Antibody variants against an actinomycete YlxR domain-containing protein

The target is a YlxR domain-containing protein from Actinomycetes: MESVRTCVGCRSRAPRLSLLRVVVRNSELVVDPSAAFPGRGAWLHPVDGCLDLALKRRAFGRALRVDGTLDPTALRAYYENRLKNQ

The starting antibody Fv, numbered sequentially along each chain, is: VH: EVQLQQSGAELVRPGASVKLSCKASGYNLSLHVVHWVKQTPVHGLEWIGAIFHFYNLTVYNQKFKGKATLTADISSTTAYMELRSLTSEDSAVYFCISYGFNYVDGYWGQGTTLTVSS VL: DIVMTQSPSSLAVSAGEKVTLSCKSSQSLEDDDDGDNYLAWYQQKPGLSPTLLIYWASDRPSGVPDRFTGSGSGTDFTLTITSVQAEDLAVYYCKQSRHPHTFGGGTKLEIK

Co-folded model of the target and the binder:
């Protein structure tokens, strides 16, 4: 049986396996698929459209309960390097 | 197919250091998170820490901070764990686990047996 | 550190029987906002590395037989095997992934 979660970008519900888990480390957004790092996670479709929506709407700050500016550079680089040829 | 090959059994003396390896094939090691786990009959399974080379991030269980150092060499596709100041309590089987996109992409190495004996 | 307590420590059952394995944590593994439970179950057959059976408390990977079911939330979790097979001879571990990660002591399952 497969759990569903809400993508913080497009706000659609999707199977957990189809979503990336994103956490905050030192004010940076990073992918954390194995819960290796402490903190709350947010779920996001692995497509640029959903990343763009989440960043434009500042969805990560609320979803992860952090104040201030979050640096998306590492997360964007992950999308470019792992998901580039899809 | 993702595969992990860990280095062979080690027999070392107390006080020495050892560097255990976990060689990956079939994927880009930089984009995976590599965890390390210790197994003994007395304490069972213990989480040591993890390294995510792409982000230059390493996290340790506080119990192993100072004992273990996690590194990765992307050109050789190998993750390493160095254990220093060895004692008989470091004798264990050590596993590496590589995670890709999600939990189900977690692949365990076969384990390396370390024996610390005078 | 979150202490994980598994029970029983061992059991032996006949093939086809239903078994229930318990895992209890000293602190809640549930995220208050999204309801995620940071709990996984692993199977370790003799002489082999552990393999993932259940993640996020109740999600079953494809390739894991549907006789394995994870349930529970908060501090109380259960792995159920509805019709035990001979190949299920193993030690079963729960692991929490709030921080730092900790494992339970394991439950050894034997088949009569």
């Amino acid at each position: 049986m497969e759990s569903v979660r809400t993508c913080v970008g497009c706000r659609s519900r999707a199977p957990r396996l189809s979503l990336l888990r994103v956490v905050v480390r030192n004010s940076e957004l990073v992918v954390d698929p194995s819960a290796a790092f402490p903190g709350r996670g947010a779920w996001l479709h692995p497509v640029d459209g959903c990343l763009d929506l989440a960043l434009k709407r500042r969805a990560f700050g609320r979803a992860l309960r952090v104040d201030g500016t979050l640096d998306p550079t590492a997360l964007r680089a992950y999308y470019e390097n792992r998901l580039k040829n899809q | 197919e993702v595969q992990l090959q860990q280095s062979g059994a080690e027999l070392v003396r107390p006080g020495a250091s050892v560097k255990l390896s976990c060689k990956a094939s079939g994927y880009n090691l930089s984009l995976h998170v590599v965890h390390w786990v210790k197994q003994t009959p007395v304490h069972g399974l213990e989480w040591i820490g993890a390294i995510f080379h792409f982000y230059n991030l390493t996290v340790y269980n506080q119990k192993f901070k100072g004992k273990a150092t996690l590194t990765a060499d992307i050109s050789s596709t190998t993750a390493y764990m160095e254990l220093r100041s060895l004692t008989s309590e470091d004798s264990a089987v050590y596993f590496c686990i590589s995670y890709g996109f999600n939990y189900v992409d977690g692949y365990w190495g076969q384990g390396t047996t370390l024996t610390v004996s005078s | 550190d979150i202490v994980m307590t598994q029970s029983p420590s061992s059991l032996a059952v006949s093939a086809g029987e239903k078994v229930t394995l318990s895992c209890k944590s000293s602190q809640s593994l549930e995220d208050d906002d999204d309801g995620d439970n940071y709990l996984a179950w692993y199977q370790q057959k003799p002489g082999l590395s552990p393999t993932l059976l259940i993640y996020w408390a109740s999600d079953r990977p494809s390739g894991v037989p549907d006789r394995f079911t994870g349930s529970g939330s908060g501090t109380d979790f259960t792995l159920t095997i509805t019709s035990v097979q001979a190949e299920d001879l193993a030690v079963y571990y729960c692991k929490q992934s709030r921080h730092p990660h900790t494992f339970g002591g394991g439950t050894k399952l034997e088949i009569k």

All structures and binding effects here are computed predictions, with no experimental measurements behind them.

The first variant combines heavy-chain Tyr99Leu with light-chain Tyr38Glu and is predicted to be severely damaging. In the parent sequence, Tyr99 rests on target Ser34, while Tyr38 hydrogen-bonds to target Arg21 and lies against Ala35. Glutamate might seem a natural partner for arginine, but it is shorter than tyrosine and lacks its packing surface. The variant has no reliable docked model, so either swap could be responsible.

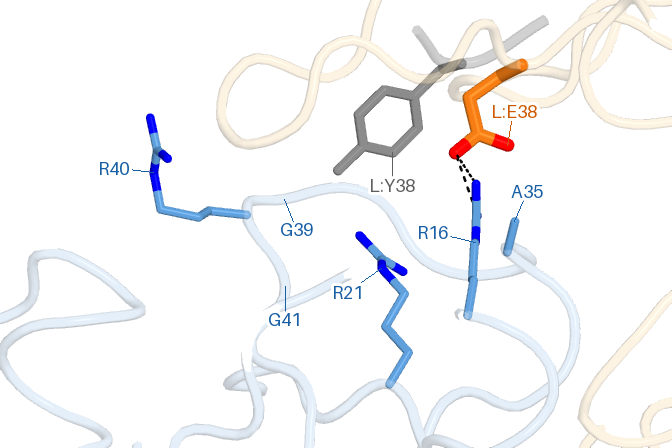
Light-chain Tyr38Glu near target Arg21 and Ala35, with the old side chain gray, the new one orange and target residues blue. These views use one predicted model apiece and draw its polar contacts as dashes; the text goes by what most predictions agree on, which may be fewer bonds.

Heavy-chain Gly100Pro and Phe101Pro together are computed to be strongly unfavorable. In the parent's CDR-H3, Gly100 only grazes target Pro33, and Phe101 sits on target Leu20. Consecutive prolines restrict the backbone and remove the aromatic ring, which may explain why no convincing complex emerges.

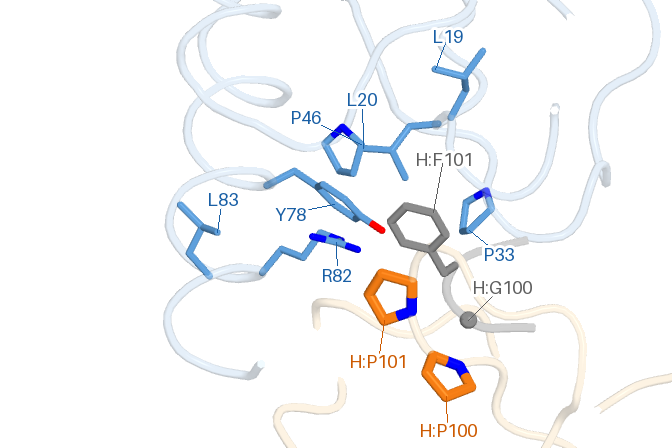
Heavy-chain Gly100Pro and Phe101Pro near target Leu20, Pro33 and Arg82.

For heavy-chain His35Asn with light-chain Asp59Thr, the predicted effect is very negative, and the binding mode becomes uncertain. His35 hydrogen-bonds to target Ser34 and packs against it and Ala36. Asp59 hydrogen-bonds to target Ser3 and forms a salt bridge with Arg16. Both replacements are polar, but asparagine lacks the ring and threonine the charge.

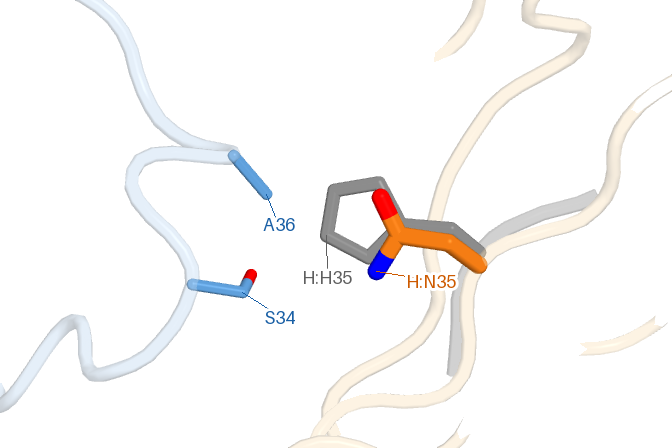
Heavy-chain His35Asn beside target Ser34 and Ala36.

Heavy-chain Leu31Phe with light-chain Gly35Glu is predicted to be advantageous. In CDR-H1, Leu31 lies against target Tyr78, whereas Phe31 packs farther along that helix, on Asn81 and Arg82, and its backbone hydrogen-bonds to Arg82. Light-chain position 35 only brushes target Arg5 before and after, though an acid suits that basic neighborhood. The broader ring is a plausible source of the gain, but neither swap is tested alone. Both are carried into the new parent sequence.

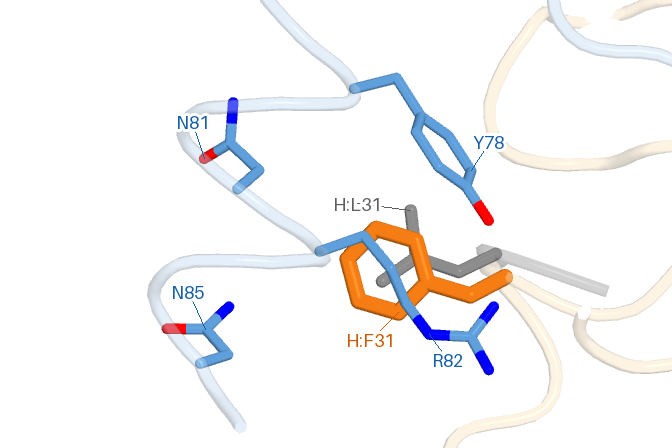
Heavy-chain Leu31Phe beside target Tyr78, Asn81 and Arg82.

The next variant, heavy-chain Phe52Leu with light-chain Asp59Gly, is computed to be highly unfavorable. The parent packs Phe52 against target Phe37, and its Asp59 holds target Ser3 and Arg16 despite the like charge of nearby Glu2. Leucine gives up aromatic contact and glycine cannot form the salt bridge, though without a trustworthy model the cause stays open.

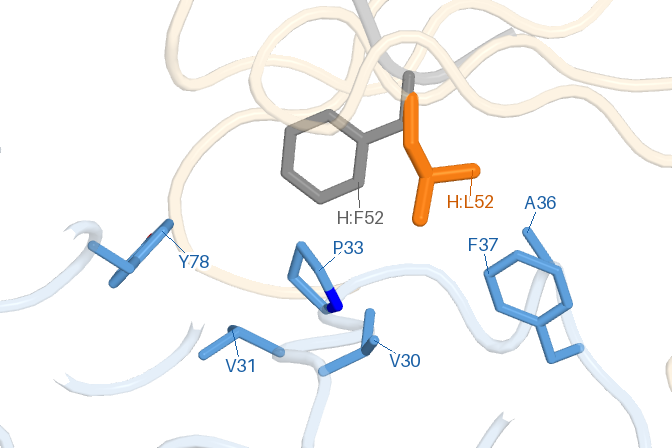
Heavy-chain Phe52Leu near target Val31, Phe37 and Tyr78.

Pairing heavy-chain Phe54Met with light-chain Asp31Asn is predicted to be very damaging. Phe54 covers Ala77, Tyr78 and Asn81 on the target helix, and Asp31 forms a salt bridge with target Arg40. The variant cannot be placed with confidence, perhaps because flexible methionine replaces a flat ring poorly, or because asparagine is neutral.

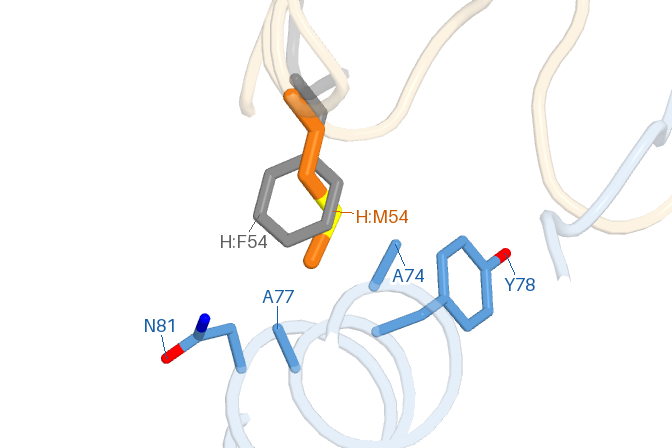
Heavy-chain Phe54Met beside target Ala77, Tyr78 and Asn81.

With heavy-chain Gly100Lys and light-chain His99Ile, the predicted effect is strongly negative, leaving no well-defined complex. Gly100 lies at the edge of target Pro33 and Arg82, where lysine would add bulk and a like charge. His99, in CDR-L3, packs along target Ala36, Phe37 and Pro38 and hydrogen-bonds to the backbone of Ala35 and Ala36. An isoleucine side chain cannot make those bonds.

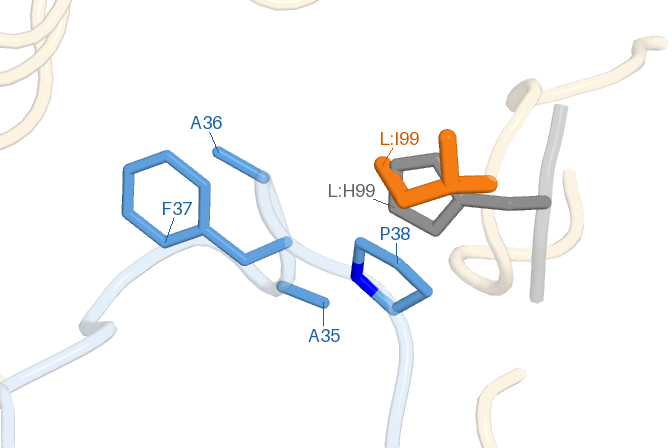
Light-chain His99Ile near target Ala35 through Pro38, with the variant laid onto the parent's pose.

Heavy-chain Tyr55Asp plus Phe101Ile is computed to be very unfavorable. Tyr55 spans Val30 and Val31 on a target strand and Ala74 and Tyr78 on the helix, hydrogen-bonding to the Val31 backbone. Phe101 in this parent leans on target Arg82 and Leu83. The docking becomes unreliable, plausibly because aspartate brings charge to a hydrophobic patch while isoleucine offers less reach.

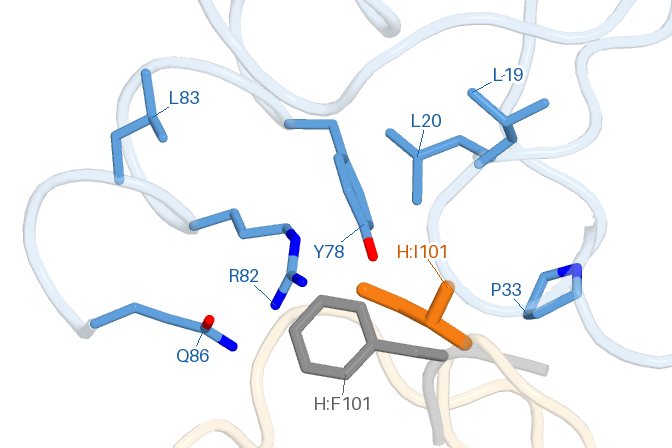
Heavy-chain Phe101Ile near target Leu20, Arg82 and Leu83.

Heavy-chain Phe52Leu returns alongside light-chain Asp31Arg, and the pair is predicted to be damaging. Leu52 still packs on target Phe37, so leucine can keep that contact. Arg31 trades the salt bridge with target Arg40 for a hydrogen bond to the Gly39 backbone, and brings its positive charge close to Arg21. Light-chain Tyr38 and Trp56 both lose their hold on target Arg21, despite some new packing elsewhere. Repulsion is a reasonable suspect, though the leucine may contribute.

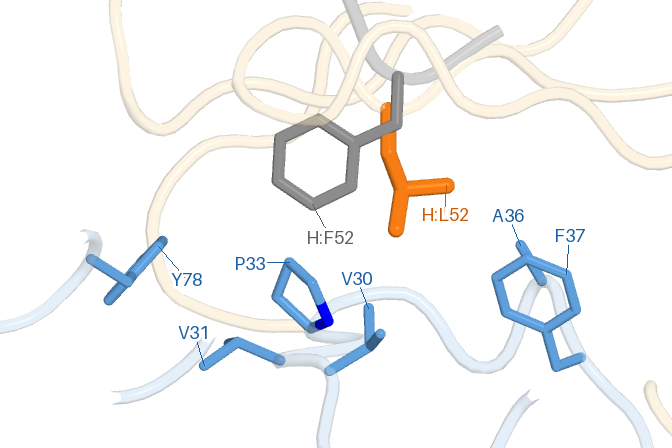
Heavy-chain Phe52Leu near target Pro33, Ala36 and Phe37.

Light-chain Asp33Pro with Asp59Glu has a large negative predicted effect. Asp33 forms salt bridges with target Arg40 and Arg65, which proline scarcely reaches. Glu59 keeps a hydrogen bond to the target Ser3 backbone but loses the one to its side chain, along with the salt bridge to Arg16. Keeping the charge does not preserve the interaction here, which suggests that side-chain length matters too.

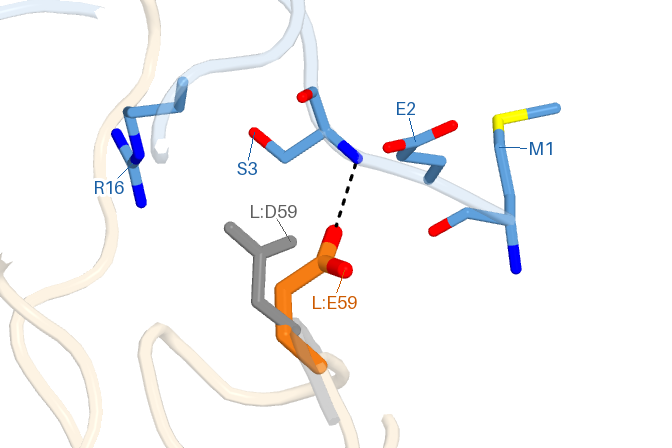
Light-chain Asp59Glu beside target Glu2, Ser3 and Arg16.

Heavy-chain Val33Trp and Tyr103Phe are predicted to be highly damaging together, and yield no dependable pose. Val33 sits against target Pro33, where tryptophan may be too large. Tyr103 packs on target Ser34 and Ala35 and makes a main-chain hydrogen bond with Pro33. Phenylalanine could in principle retain these, so crowding is the easier explanation, though unproven.

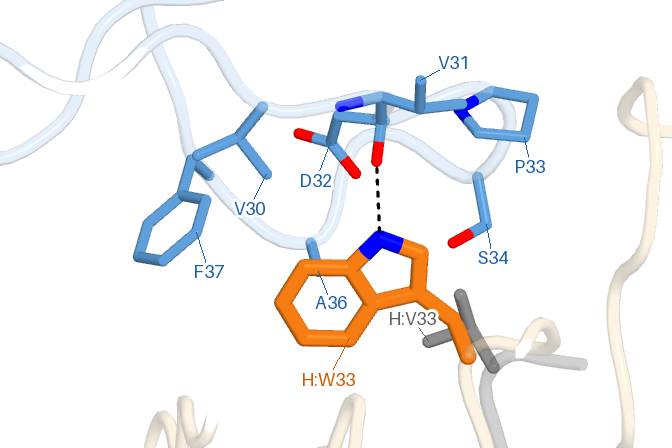
Heavy-chain Val33Trp near target Pro33, Ser34 and Phe37.

The combination of heavy-chain Tyr55Phe and Gly100Pro is computed to be strongly unfavorable. Phe55 retains the packing on target Val30, Val31, Ala74 and Tyr78, but without the hydroxyl it loses the hydrogen bond to Val31. Pro100, like glycine, hardly meets target Pro33 and Arg82. Farther away, light-chain contacts with target Arg21 and Trp43 drop out. The missing hydroxyl, a stiffened CDR-H3 or both could be at fault.

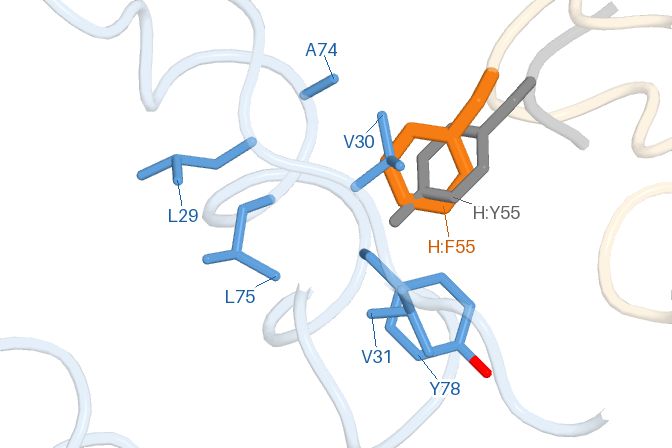
Heavy-chain Tyr55Phe near target Val30, Val31, Ala74 and Tyr78.

For heavy-chain Phe101Ala with Tyr103His, the predicted effect is again very negative. Alanine removes the ring that meets target Arg82 and Leu83, and histidine puts a smaller, more polar ring where tyrosine meets target Ser34 and Ala35. Reduced CDR-H3 packing may be why the model finds no clear placement.

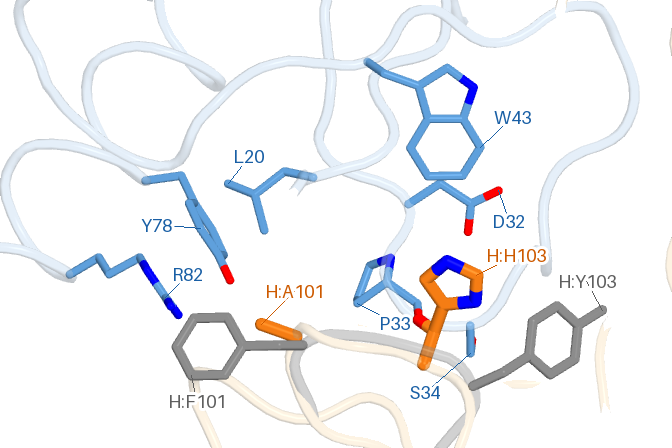
Heavy-chain Phe101Ala and Tyr103His near target Pro33, Ser34 and Arg82.

Heavy-chain Val33Leu with light-chain Asp36Gln is predicted to be severely damaging, with the docking left unresolved. Leucine adds bulk where Val33 meets target Pro33. Asp36, in CDR-L1, pairs with target Arg5 and Arg16 and hydrogen-bonds to Trp43, and neutral glutamine cannot reproduce those salt bridges.

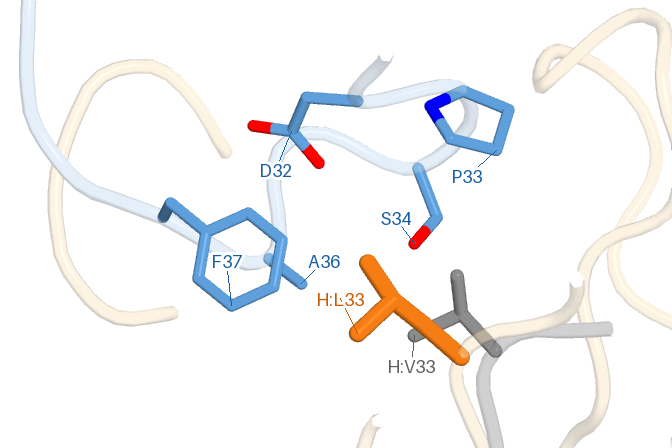
Heavy-chain Val33Leu near target Pro33 and Phe37, with the variant laid onto the parent's pose.

Heavy-chain His35Trp with light-chain Asp36Thr is computed to be highly unfavorable and gives no credible complex. Tryptophan may not fit where histidine meets target Ser34 and Ala36. Threonine, like glutamine before it, removes the charge facing target Arg5 and Arg16, consistent with a need for an acid there.

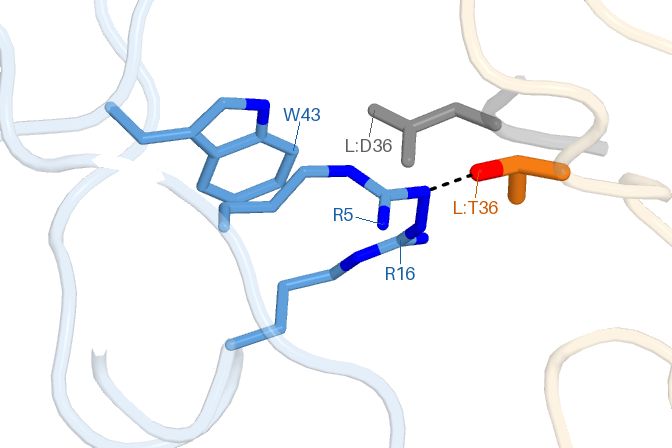
Light-chain Asp36Thr beside target Arg5, Arg16 and Trp43.

Heavy-chain Phe101Arg with light-chain Arg60Asn has a strongly negative predicted effect, and the pose is uncertain. Arg60 bonds to target Met1 through its backbone, which asparagine could also do. Arg101 would put a positive charge where phenylalanine packs on target Arg82 and Leu83. Every variant replacing this ring fares badly, although always with a second swap present.

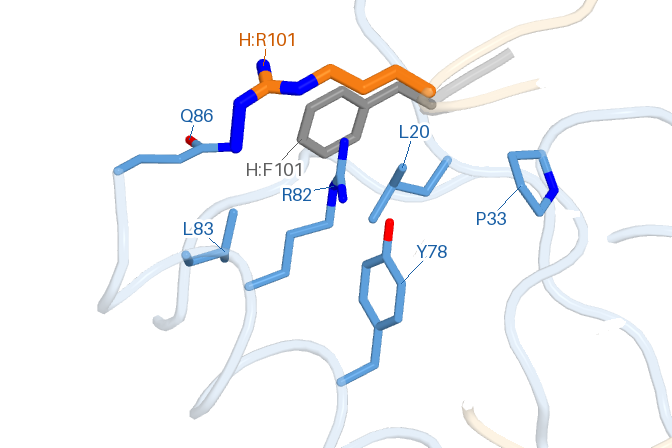
Heavy-chain Phe101Arg near target Leu20, Arg82 and Leu83.

Light-chain Trp56Asp with Ser97Leu is predicted to be very damaging. Ser97 only skims target Ala35, whereas Trp56, in CDR-L2, packs against target Arg16, Arg21 and Trp43. No reliable complex results, which suggests that a small acid cannot replace a broad aromatic face, even beside arginines.

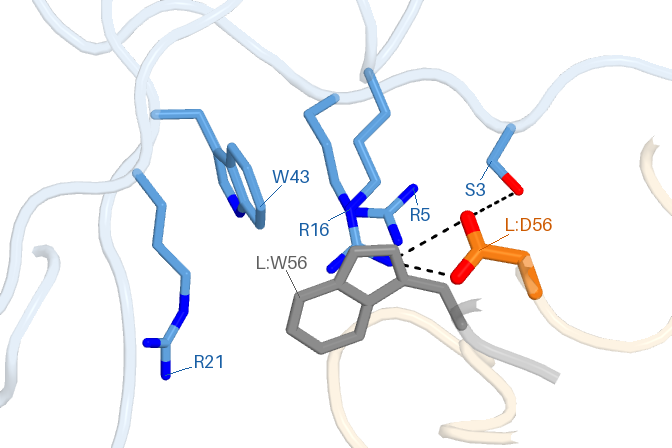
Light-chain Trp56Asp near target Arg16, Arg21 and Trp43.

Light-chain Asp34Gly with Ser97Leu is computed to be favorable, and both swaps enter the parent sequence. Asp34 lies at the fringe of target Arg5 and Gly41, and Gly34 makes no persistent contact. Leu97 remains as marginal to target Ala35 as serine is. These contacts do not explain the gain, though glycine might let the acidic CDR-L1 settle differently. Since Ser97Leu is accommodated here, Trp56Asp is the likelier culprit in the preceding variant.

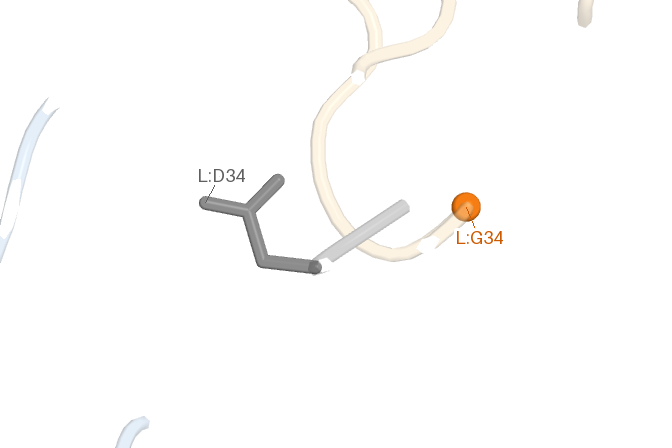
Light-chain Asp34Gly, with the old binder laid onto the new pose and no target residue close enough to draw.

This variant is the best overall, carrying heavy-chain Leu31Phe and light-chain Asp34Gly, Gly35Glu and Ser97Leu, and its predicted advantage over the start is large. In its confidently modelled interface, heavy-chain Phe31 covers target Tyr78, Asn81 and Arg82, and light-chain Glu35 forms a salt bridge with target Arg5.

The final sequence is: VH: EVQLQQSGAELVRPGASVKLSCKASGYNLSFHVVHWVKQTPVHGLEWIGAIFHFYNLTVYNQKFKGKATLTADISSTTAYMELRSLTSEDSAVYFCISYGFNYVDGYWGQGTTLTVSS VL: DIVMTQSPSSLAVSAGEKVTLSCKSSQSLEDDDGEDNYLAWYQQKPGLSPTLLIYWASDRPSGVPDRFTGSGSGTDFTLTITSVQAEDLAVYYCKQLRHPHTFGGGTKLEIK

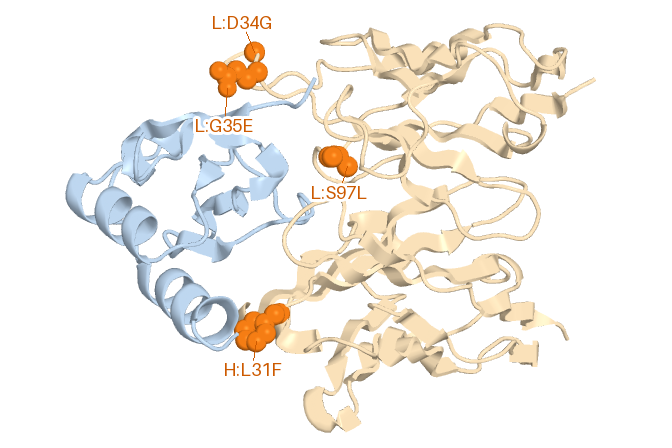
The whole final complex, with the target pale blue, the binder pale orange and side chains that differ from the start as orange spheres.

The predictions favor aromatic packing from the heavy chain: Phe31, Phe54 and Phe101 along the target helix from Ala77 to Leu83, Phe52 on target Phe37, and Tyr55 with its hydroxyl at the target Val31 backbone. The target loop from Pro33 to Pro38 appears to want a close fit from heavy-chain Val33, Tyr99 and Tyr103, with hydrogen bonds from heavy-chain His35 and light-chain His99 and His101. On the arginine-rich surface, the models favor light-chain Asp33 at target Arg40 and Arg65, Glu35 and Asp36 at Arg5, and Asp36 and Asp59 at Arg16, while light-chain Tyr38 and Trp56 engage target Arg21.

They argue against shrinking these aromatics, neutralizing the bridging acids, placing positive charge near the target's arginines, enlarging heavy-chain Val33 or His35, and replacing heavy-chain Gly100. Because every variant carries paired swaps, each single-position preference remains an inference.